# Shaping a nanobody against a response regulator's receiver domain

The target was a receiver box response regulator from Natrialbaceae.

Target sequence: MQVLVAEDDEHINEMLVYRLETAGYDVISFQNGDECWEYLKDTDEPPDALLLDVMMPGMDGFDVLRRLREYDFDPEPAVIIVSGRGLEQDVLTGFDLGVDDYVTKPFSPSEVVARLRRILQ

Starting nanobody (VHH) sequence: EVQLVESGGGLVQPGGSLTLSCAASGFTVSTRRMAWYRQAPGKKRELVAGIFPNGLTAYMDSVKGRFTISRDNAKNSVYLQMNSLRAEDTAVYYCATTIGRRSTRRPPSPYLWGQGTLVTVSS

Computed backbone of the complex, before any changes:
């Protein structure tokens, strides 16, 4: 199973990649929303899941997600938002865009991996 | 087979209360984001309330403080407690979840919907 990580903080990004790879996932990561979207629209092998930060350079995580939902992926990837913003409007946007889970920073990387595993089961 | 079945709708007076239920089968409600939507005659369907697996909730402004979403994992069910009901709350209410790993996209939305339950608020 392949997981895409989009997180602009280098330390958090590397930690998530390490924990996901240790759990047996193939991981591709980006620190920039524009690069993340360019990969998604051009790939022949879409990921099984995305971990998206909301606040990133270029497109933010919700911009990436809006484009993902409009694009014709089959099957559609599962999505977890990982965000430092717990604003109710962001959580509401996550519901509108069909996000599978919404996790606020700070978070336990082990808990995020466990949630991802349950969603993908 | 994955299904959502709403119940608990009915006729109620303004200021009254109702509890809507959503029984799920084919998946565990605690592992999925769950939401209530409503559609009044002649209007577009709108999000009312939602709950994520970690317990984070959100409500549309017009129901905040009056409605509460909750879940009961033992019954594999989600509830919408509606208090201080108003005429404007009259609608068909739908329970919904995401279908994050579909082999097809035969509804264009990522949502799985129930059949709906009618709530009528009138004198």
């Amino acid at each position: 199973m392949q997981v895409l990580v989009a997180e602009d903080d280098e330390h958090i990004n590397e930690m998530l990649v390490y924990r996901l790879e240790t759990a047996g996932y193939d991981v591709i990561s980006f620190q920039n929303g524009d690069e993340c979207w360019e990969y998604l629209k051009d790939t022949d092998e879409p990921p099984d899941a995305l971990l998206l930060d909301v606040m990133m350079p270029g497109m933010d995580g919700f911009d990436v997600l809006r484009r993902l939902r409009e694009y014709d992926f089959d099957p559609e990837p599962a999505v977890i938002i990982v965000s430092g913003r717990g604003l109710e409007q962001d959580v509401l946007t996550g519901f509108d865009l069909g996000v599978d889970d919404y996790v606020t920073k700070p978070f336990s990387p082990s808990e995020v991996v466990a949630r991802l595993r349950r969603i993908l089961q | 087979e994955v299904q959502l079945v709403e119940s608990g709708g009915g006729l109620v007076q303004p200021g009254g209360s109702l509890t809507l239920s959503c029984a799920a089968s084919g998946f565990t409600v605690s592992t999925r984001r769950m939401a209530w939507y409503r559609q009044a005659p002649g209007k577009k369907r709108e999000l009312v309330a939602g709950i994520f697996p970690n317990g984070l909730t959100a409500y549309m402004d017009s129901v905040k403080g009056r409605f509460t979403i909750s879940r009961d994992n033992a019954k594999n069910s989600v509830y919408l407690q509606m208090n201080s009901l108003r005429a404007e709350d009259t609608a068909v209410y739908y329970c919904a979840t995401t279908i994050g790993r579909r082999s097809t996209r035969r509804p264009p939305s990522p949502y799985l919907w129930g059949q709906g339950t009618l709530v009528t608020v009138s004198s």

The site combined a hydrophobic helical patch, target V91, L92 and F95, with a partly acidic stretch running from target G98 through D100 and D101 to Y102. The nanobody's CDR2 loop lay across both, with CDR1 alongside, while CDR3 arginines reached target D48 and D72.

Every structure and every change in binding described here came from computation, not experiment. Residues are numbered sequentially along each chain, without an antibody scheme, and belong to the nanobody unless marked as the target's.

## CDR2 at the center of the site

The first mutant, F52→V, was a poorer predicted binder than the starting design. F52 had nestled among target V91, F95, V99, D100, D101 and Y102, whereas the valine mutant could not be placed reliably. Valine was probably too short to fill that space and had no polar group to compensate.

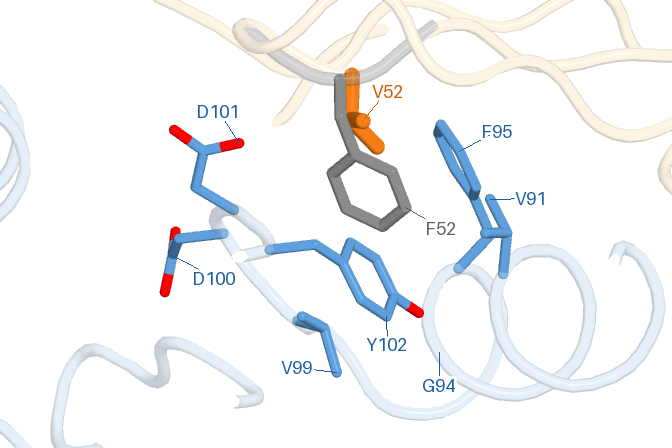
F52→V beside target V91, F95, D101 and Y102, with the old side chain in gray, the new one in orange and target residues in blue. Only one of the repeated predictions is pictured each time, with dashes for its possible hydrogen bonds; a bond that most other predictions lack is treated as absent in the text.

N54→S was favored by the calculation and became the current lead. Serine kept the hydrogen bond that asparagine had made to the backbone of target Y102, and its own backbone bonded to target D101. R33 gained contact with target G98 and A35 with target F95, although A58 left target F95 and Y59 lost its backbone bond to target E88. The smaller side chain may have let the turn settle closer to the target's strand.

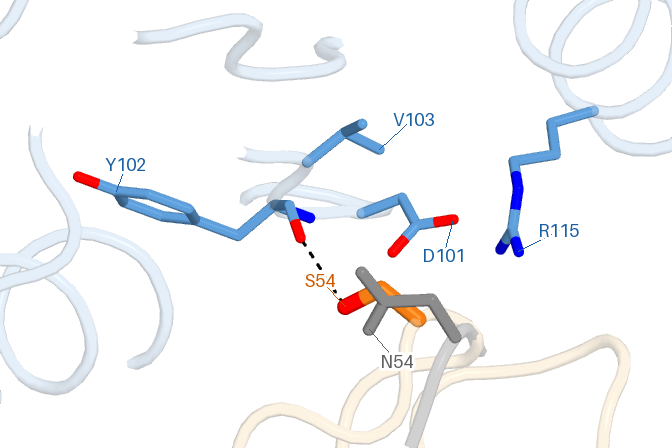
N54→S beside target D101, Y102, V103 and R115.

## Position 33 in CDR1

Combining R33→I, I99→P and Y111→F left the modelled interaction about as strong as the current lead's, and the trio was not kept. Isoleucine preserved the contacts with target F95 and G98 but gave up arginine's hydrogen bonds to the backbone of target F95 and V99. Position 99 had no lasting partner in either form, and F111 only brushed target F95.

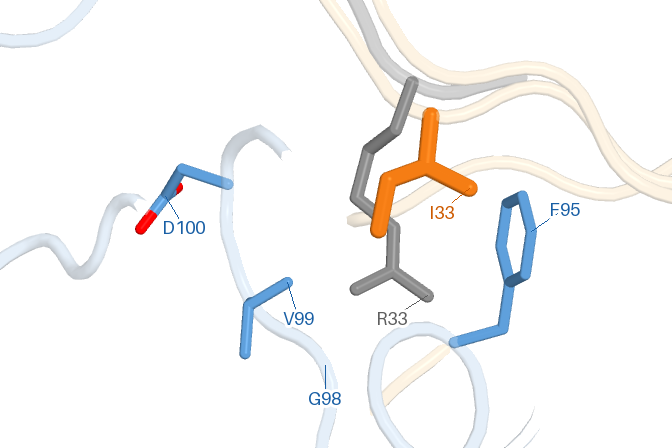
R33→I in the triple mutant, with target F95, G98, V99 and D100.

R33→I alone made no appreciable difference to predicted binding, so the current lead retained arginine. I33 rested against target F95, again without the hydrogen bonds. A35 lost target F95 and F52 lost target D100, but A58 regained target F95 and Y59 recovered its bond to target E88. These gains and losses may have roughly cancelled.

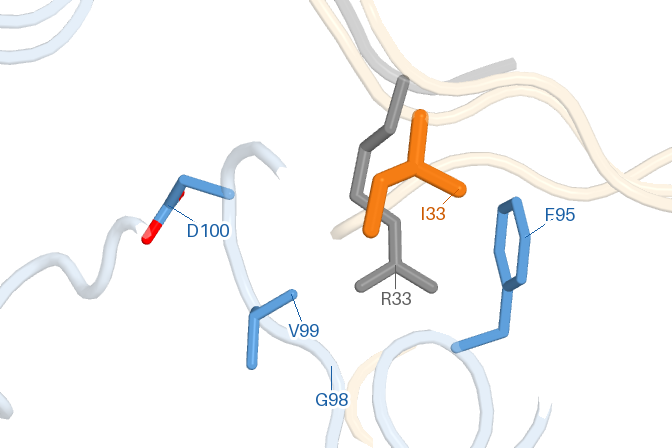
R33→I as a single substitution, with target F95, G98, V99 and D100.

## CDR2 and its neighboring loops

With I51→F, S54→R and T57→P, the modelled interaction got weaker. R54 traded serine's hydrogen bonds for a salt bridge to target E111, which brought its positive charge close to that of target R115. The nanobody shifted, and L56 came away from target V91 and Y102. Positions 51 and 57 stayed peripheral. Repulsion and lost packing were plausible costs, though no single substitution could be blamed.

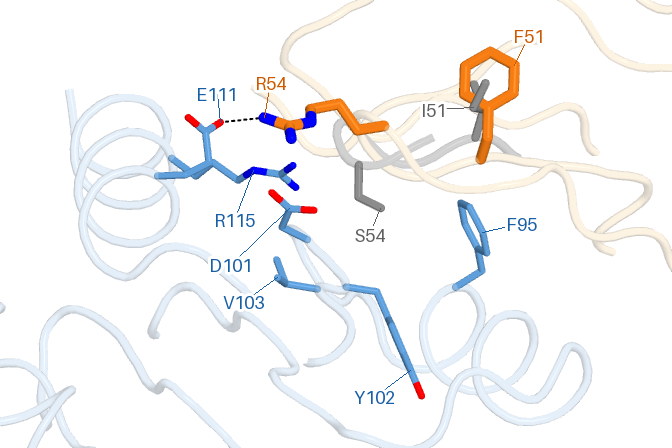
S54→R and I51→F, with target F95, D101, Y102, E111 and R115.

The mutant carrying R33→K, S54→K and R101→L was strongly disfavored by the calculation. In the current lead, R33 and S54 both hydrogen-bonded to the target's backbone, and R101 leaned on target P75. No trustworthy arrangement emerged for the mutant, so its new contacts, and each substitution's share of the loss, remained unknown.

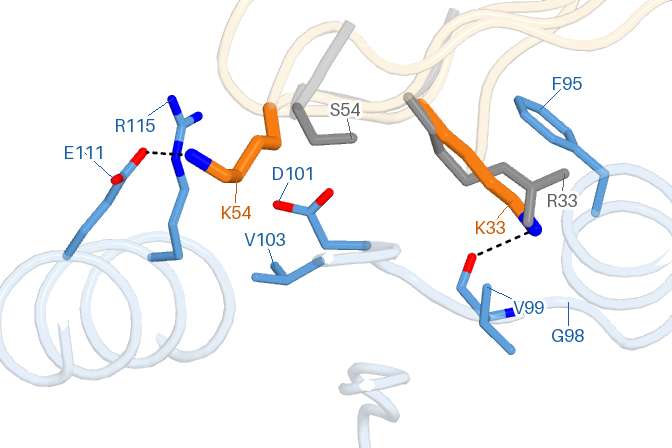
R33→K and S54→K, with target F95, V99, D101, E111 and R115.

T57→F, R101→Y and T104→N together gave a much poorer predicted binder. Position 101 lost target P75, position 104 lost a faint contact with target E76, and A35 parted from target F95. F57, like threonine, only grazed target V91. These modest differences did not explain so large a drop.

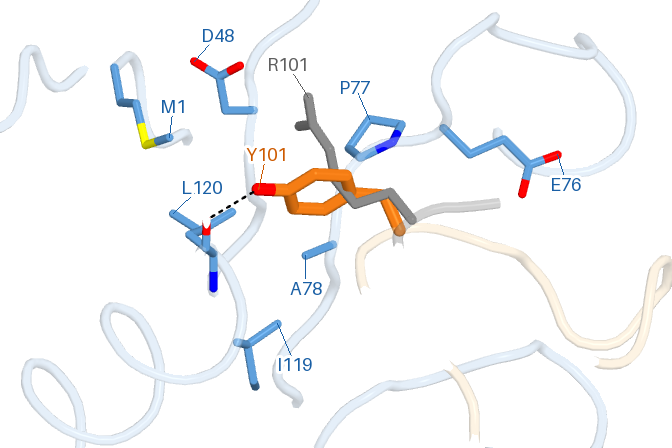
R101→Y, with target D48, E76, P77 and A78.

F52→N was predicted to destabilize the complex severely. It removed the ring that had spanned the surface from target V91 and F95 to Y102, and the mutant's position on the target became uncertain. In these surroundings, a small amide apparently could not make up for that broad nonpolar contact.

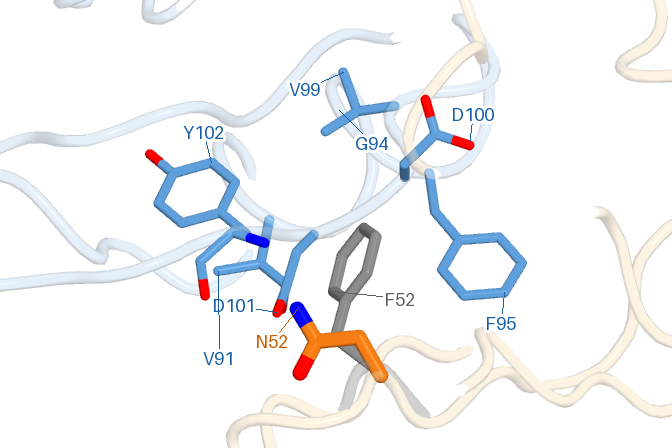
F52→N laid onto the earlier design's pose, with target V91, F95, D101 and Y102.

The calculation heavily disfavored the combination of P53→Y, L56→M and R101→F. P53 had sat against target D101, L56 against target V91 and Y102, and R101 against target P75. The replacements could not be located with confidence. Exchanging a compact, rigid proline for tyrosine might have distorted CDR2, but that substitution was never isolated.

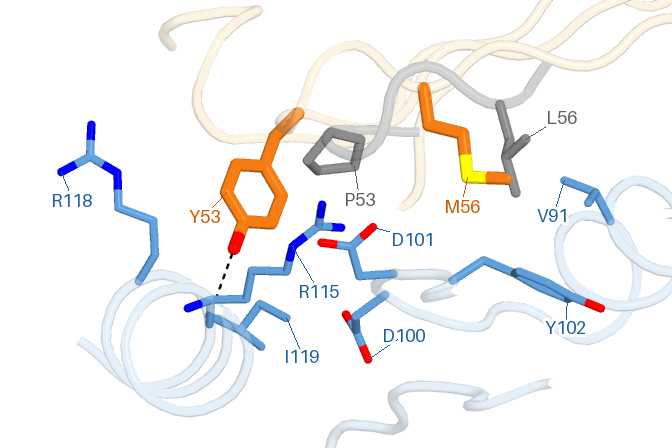
P53→Y and L56→M, with target V91, D101, Y102 and R115.

When R33→I, F52→N and T57→I were made together, the modelled interaction got much stronger, and this mutant became the current lead. The nanobody settled differently. N52 touched target F95 and hydrogen-bonded to target D101 and the backbone of target Y102, while I33 spread across target F95, V99, D100 and D101, much of the surface F52 had covered. I57 merely skimmed target E88.

The framework gained too: Y37 bonded to target D96, and L47 reached target L92 and D96, although S54 lost its hydrogen bonds. In the same background, R33→I alone had been neutral and F52→N alone very costly, so the gain depended on the combination. Isoleucine may have taken over the packing and freed asparagine to serve as a polar anchor. The role of T57→I was not tested separately.

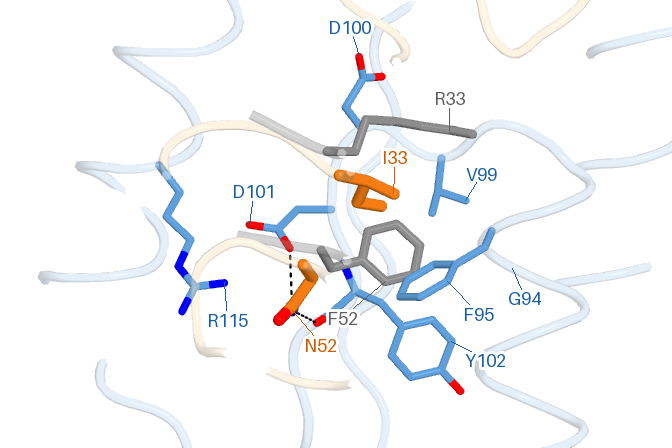
F52→N and R33→I, with target F95, V99, D100, D101 and Y102.

## Arginines at the rim

R32→E was neither favored nor disfavored by the calculation, and it was not carried forward. R32 had made only glancing contact with target R118 and I119, and glutamate found no stable partner despite the positive charge on target R118. Elsewhere, P110 met target G98 and Y111 met target F95. Position 32 seemed too loosely engaged for its charge to matter much.

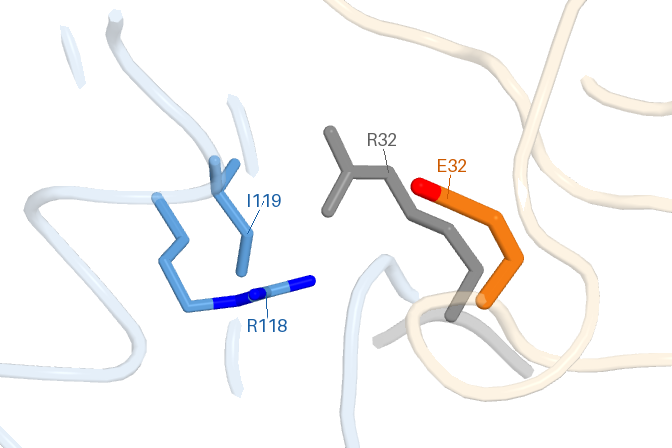
R32→E, with target R118 and I119.

Predicted binding also held level after R102→N, leaving the current lead unchanged. Arginine had lain against target A78 and formed a salt bridge with target D100. Asparagine instead hydrogen-bonded to the backbone of target Q121, which may have offset the loss.

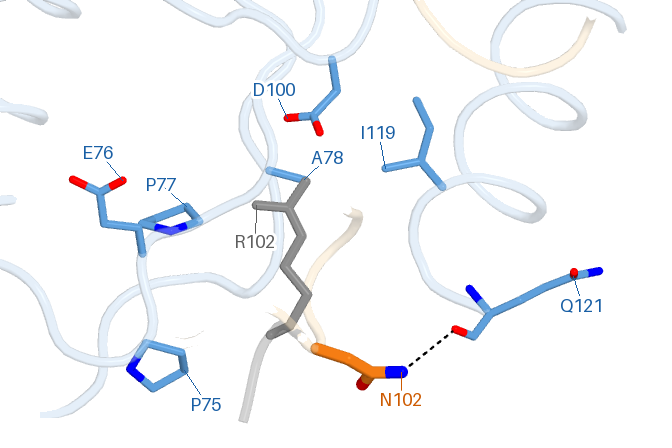
R102→N, with target E76, A78, D100 and Q121.

## Facing target D100 and D101

N52→R produced a far poorer predicted binder. Asparagine had fitted beside target F95 while bonding to target D101 and Y102, and with arginine there was no dependable model of the complex. A positive charge might seem a natural partner for aspartate, but this side chain was probably too long to reproduce the amide's close hydrogen bonds.

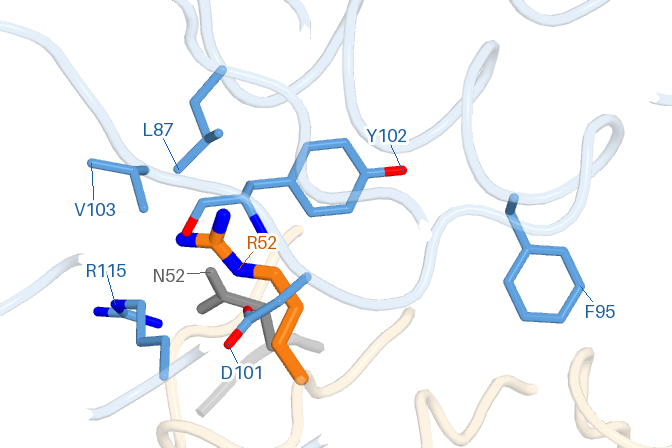
N52→R, with target F95, D101, Y102 and R115.

T98→E weakened the modelled interaction. Threonine had nestled against target G98, whereas glutamate only brushed target G98 and D100. R102 also lost its contact with target A78 and its salt bridge to target D100. A longer, negatively charged side chain near that aspartate likely unsettled this part of CDR3.

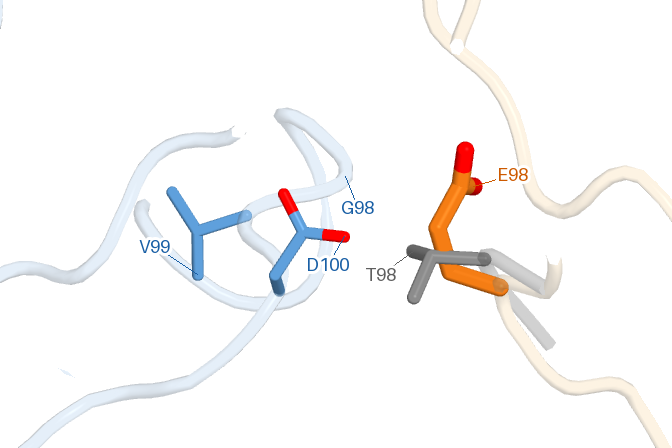
T98→E, with target G98, V99 and D100.

## CDR3 near target L97, and the CDR2 turn

S109→G was predicted to stabilize the complex, and the mutant became the current lead. Serine had rested on target G98, while glycine made only light contact with target D96, L97 and G98. The gains appeared elsewhere: R32 bonded to the backbone of target R118, T98 pressed against target D100, and R101 formed a salt bridge with target D74. Glycine's small size and backbone freedom may have helped the loop seat itself.

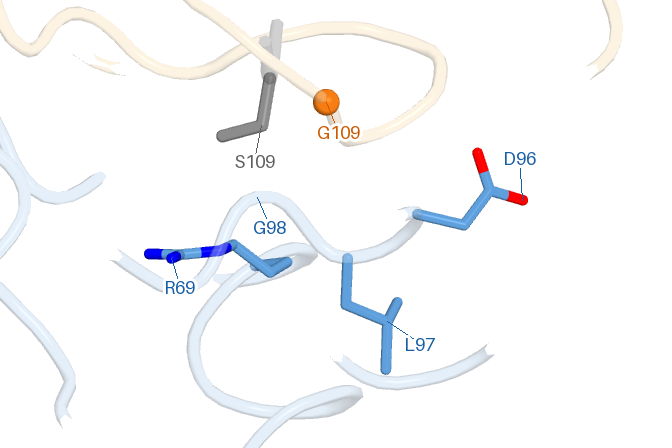
S109→G, with target R69, D96, L97 and G98.

Introducing N52→E, S54→E and G109→R made the modelled interaction far weaker. The mutant replaced the amide that bonded to target D101 and Y102, a serine lying lightly against target R115, and the newly adopted glycine. It had no convincing placement. Extra negative charge near target D101 and bulk at position 109 were both possible causes.

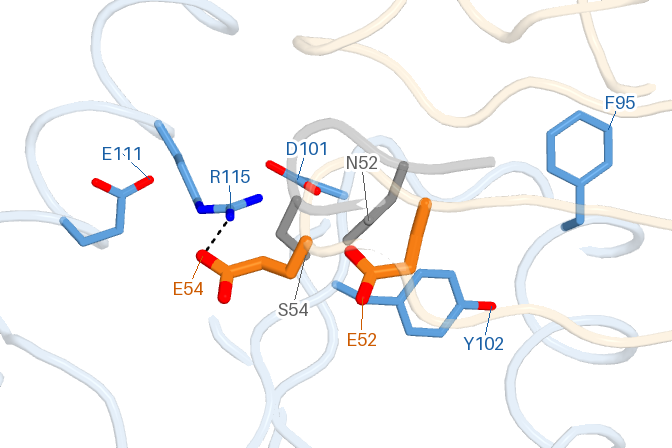
N52→E and S54→E, with target F95, D101, Y102, E111 and R115.

P108→W was disfavored by the calculation. Proline had tucked against target R69 and L97, but tryptophan scarcely reached target D96. Along CDR3, R101 lost its salt bridge to target D74, R102 its contact with target E76, and T104 its bond to the backbone of target F73. Proline probably helped hold the loop in a shape that supported those contacts.

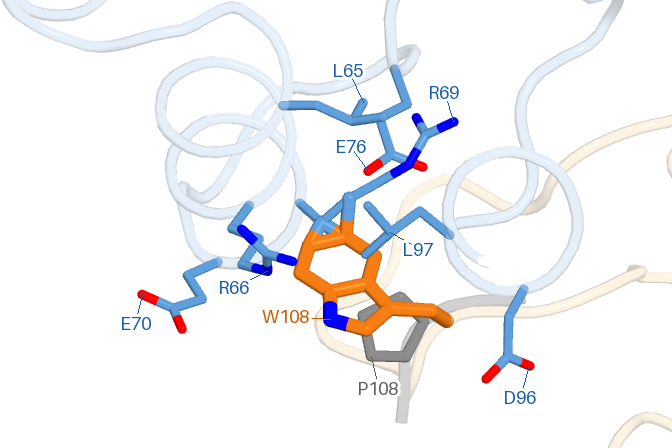
P108→W, with target R69, E70, E76, D96 and L97.

## The whole interface

The best design carried R33→I, F52→N, N54→S, T57→I and S109→G. It was a far better predicted binder than the starting nanobody, and its interface was modelled with confidence.

Final sequence: EVQLVESGGGLVQPGGSLTLSCAASGFTVSTRIMAWYRQAPGKKRELVAGINPSGLIAYMDSVKGRFTISRDNAKNSVYLQMNSLRAEDTAVYYCATTIGRRSTRRPPGPYLWGQGTLVTVSS

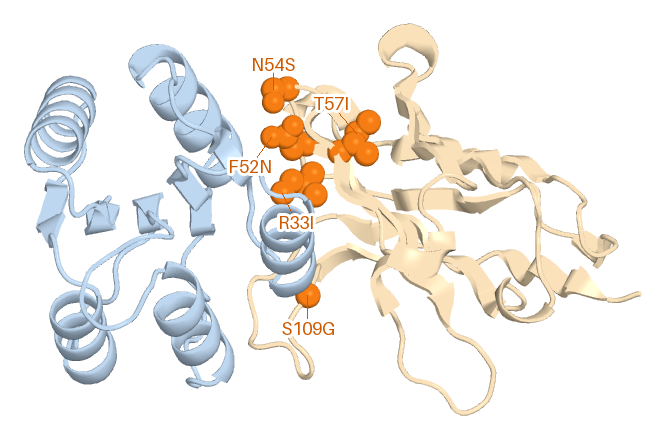
The final complex, with the target in pale blue, the nanobody in pale orange and side chains that differ from the start as orange spheres.

## What this target wants from a binder

The predictions favored nonpolar cover for target V91, L92 and F95, supplied by I33, L47, L56 and A58, next to a short, neutral amide at position 52 that bonded to target D101 and the backbone of target Y102. That asparagine was favored only when it arrived with I33 and I57; without them, phenylalanine did better than asparagine or valine. The framework contributed as well, through Y37 at target D96 and K64 at target E88.

Around this core, the calculation preferred small residues at positions 54 and 109, threonine at 98 and proline at 108. In the favored CDR3 arrangement, R101, R102 and R106 paired with target D74, D100 and D72 respectively, although asparagine served about equally at 102.

The predictions argued against arginine at 52, glutamate at 98 and tryptophan at 108. Long, charged residues at 54 and replacements of R101 also deserve caution, though they appeared only within disfavored combinations. Overall, the modelled complex favored a closely fitted core, chosen as a set of neighboring residues, with a basic CDR3 laid along the target's acidic loops.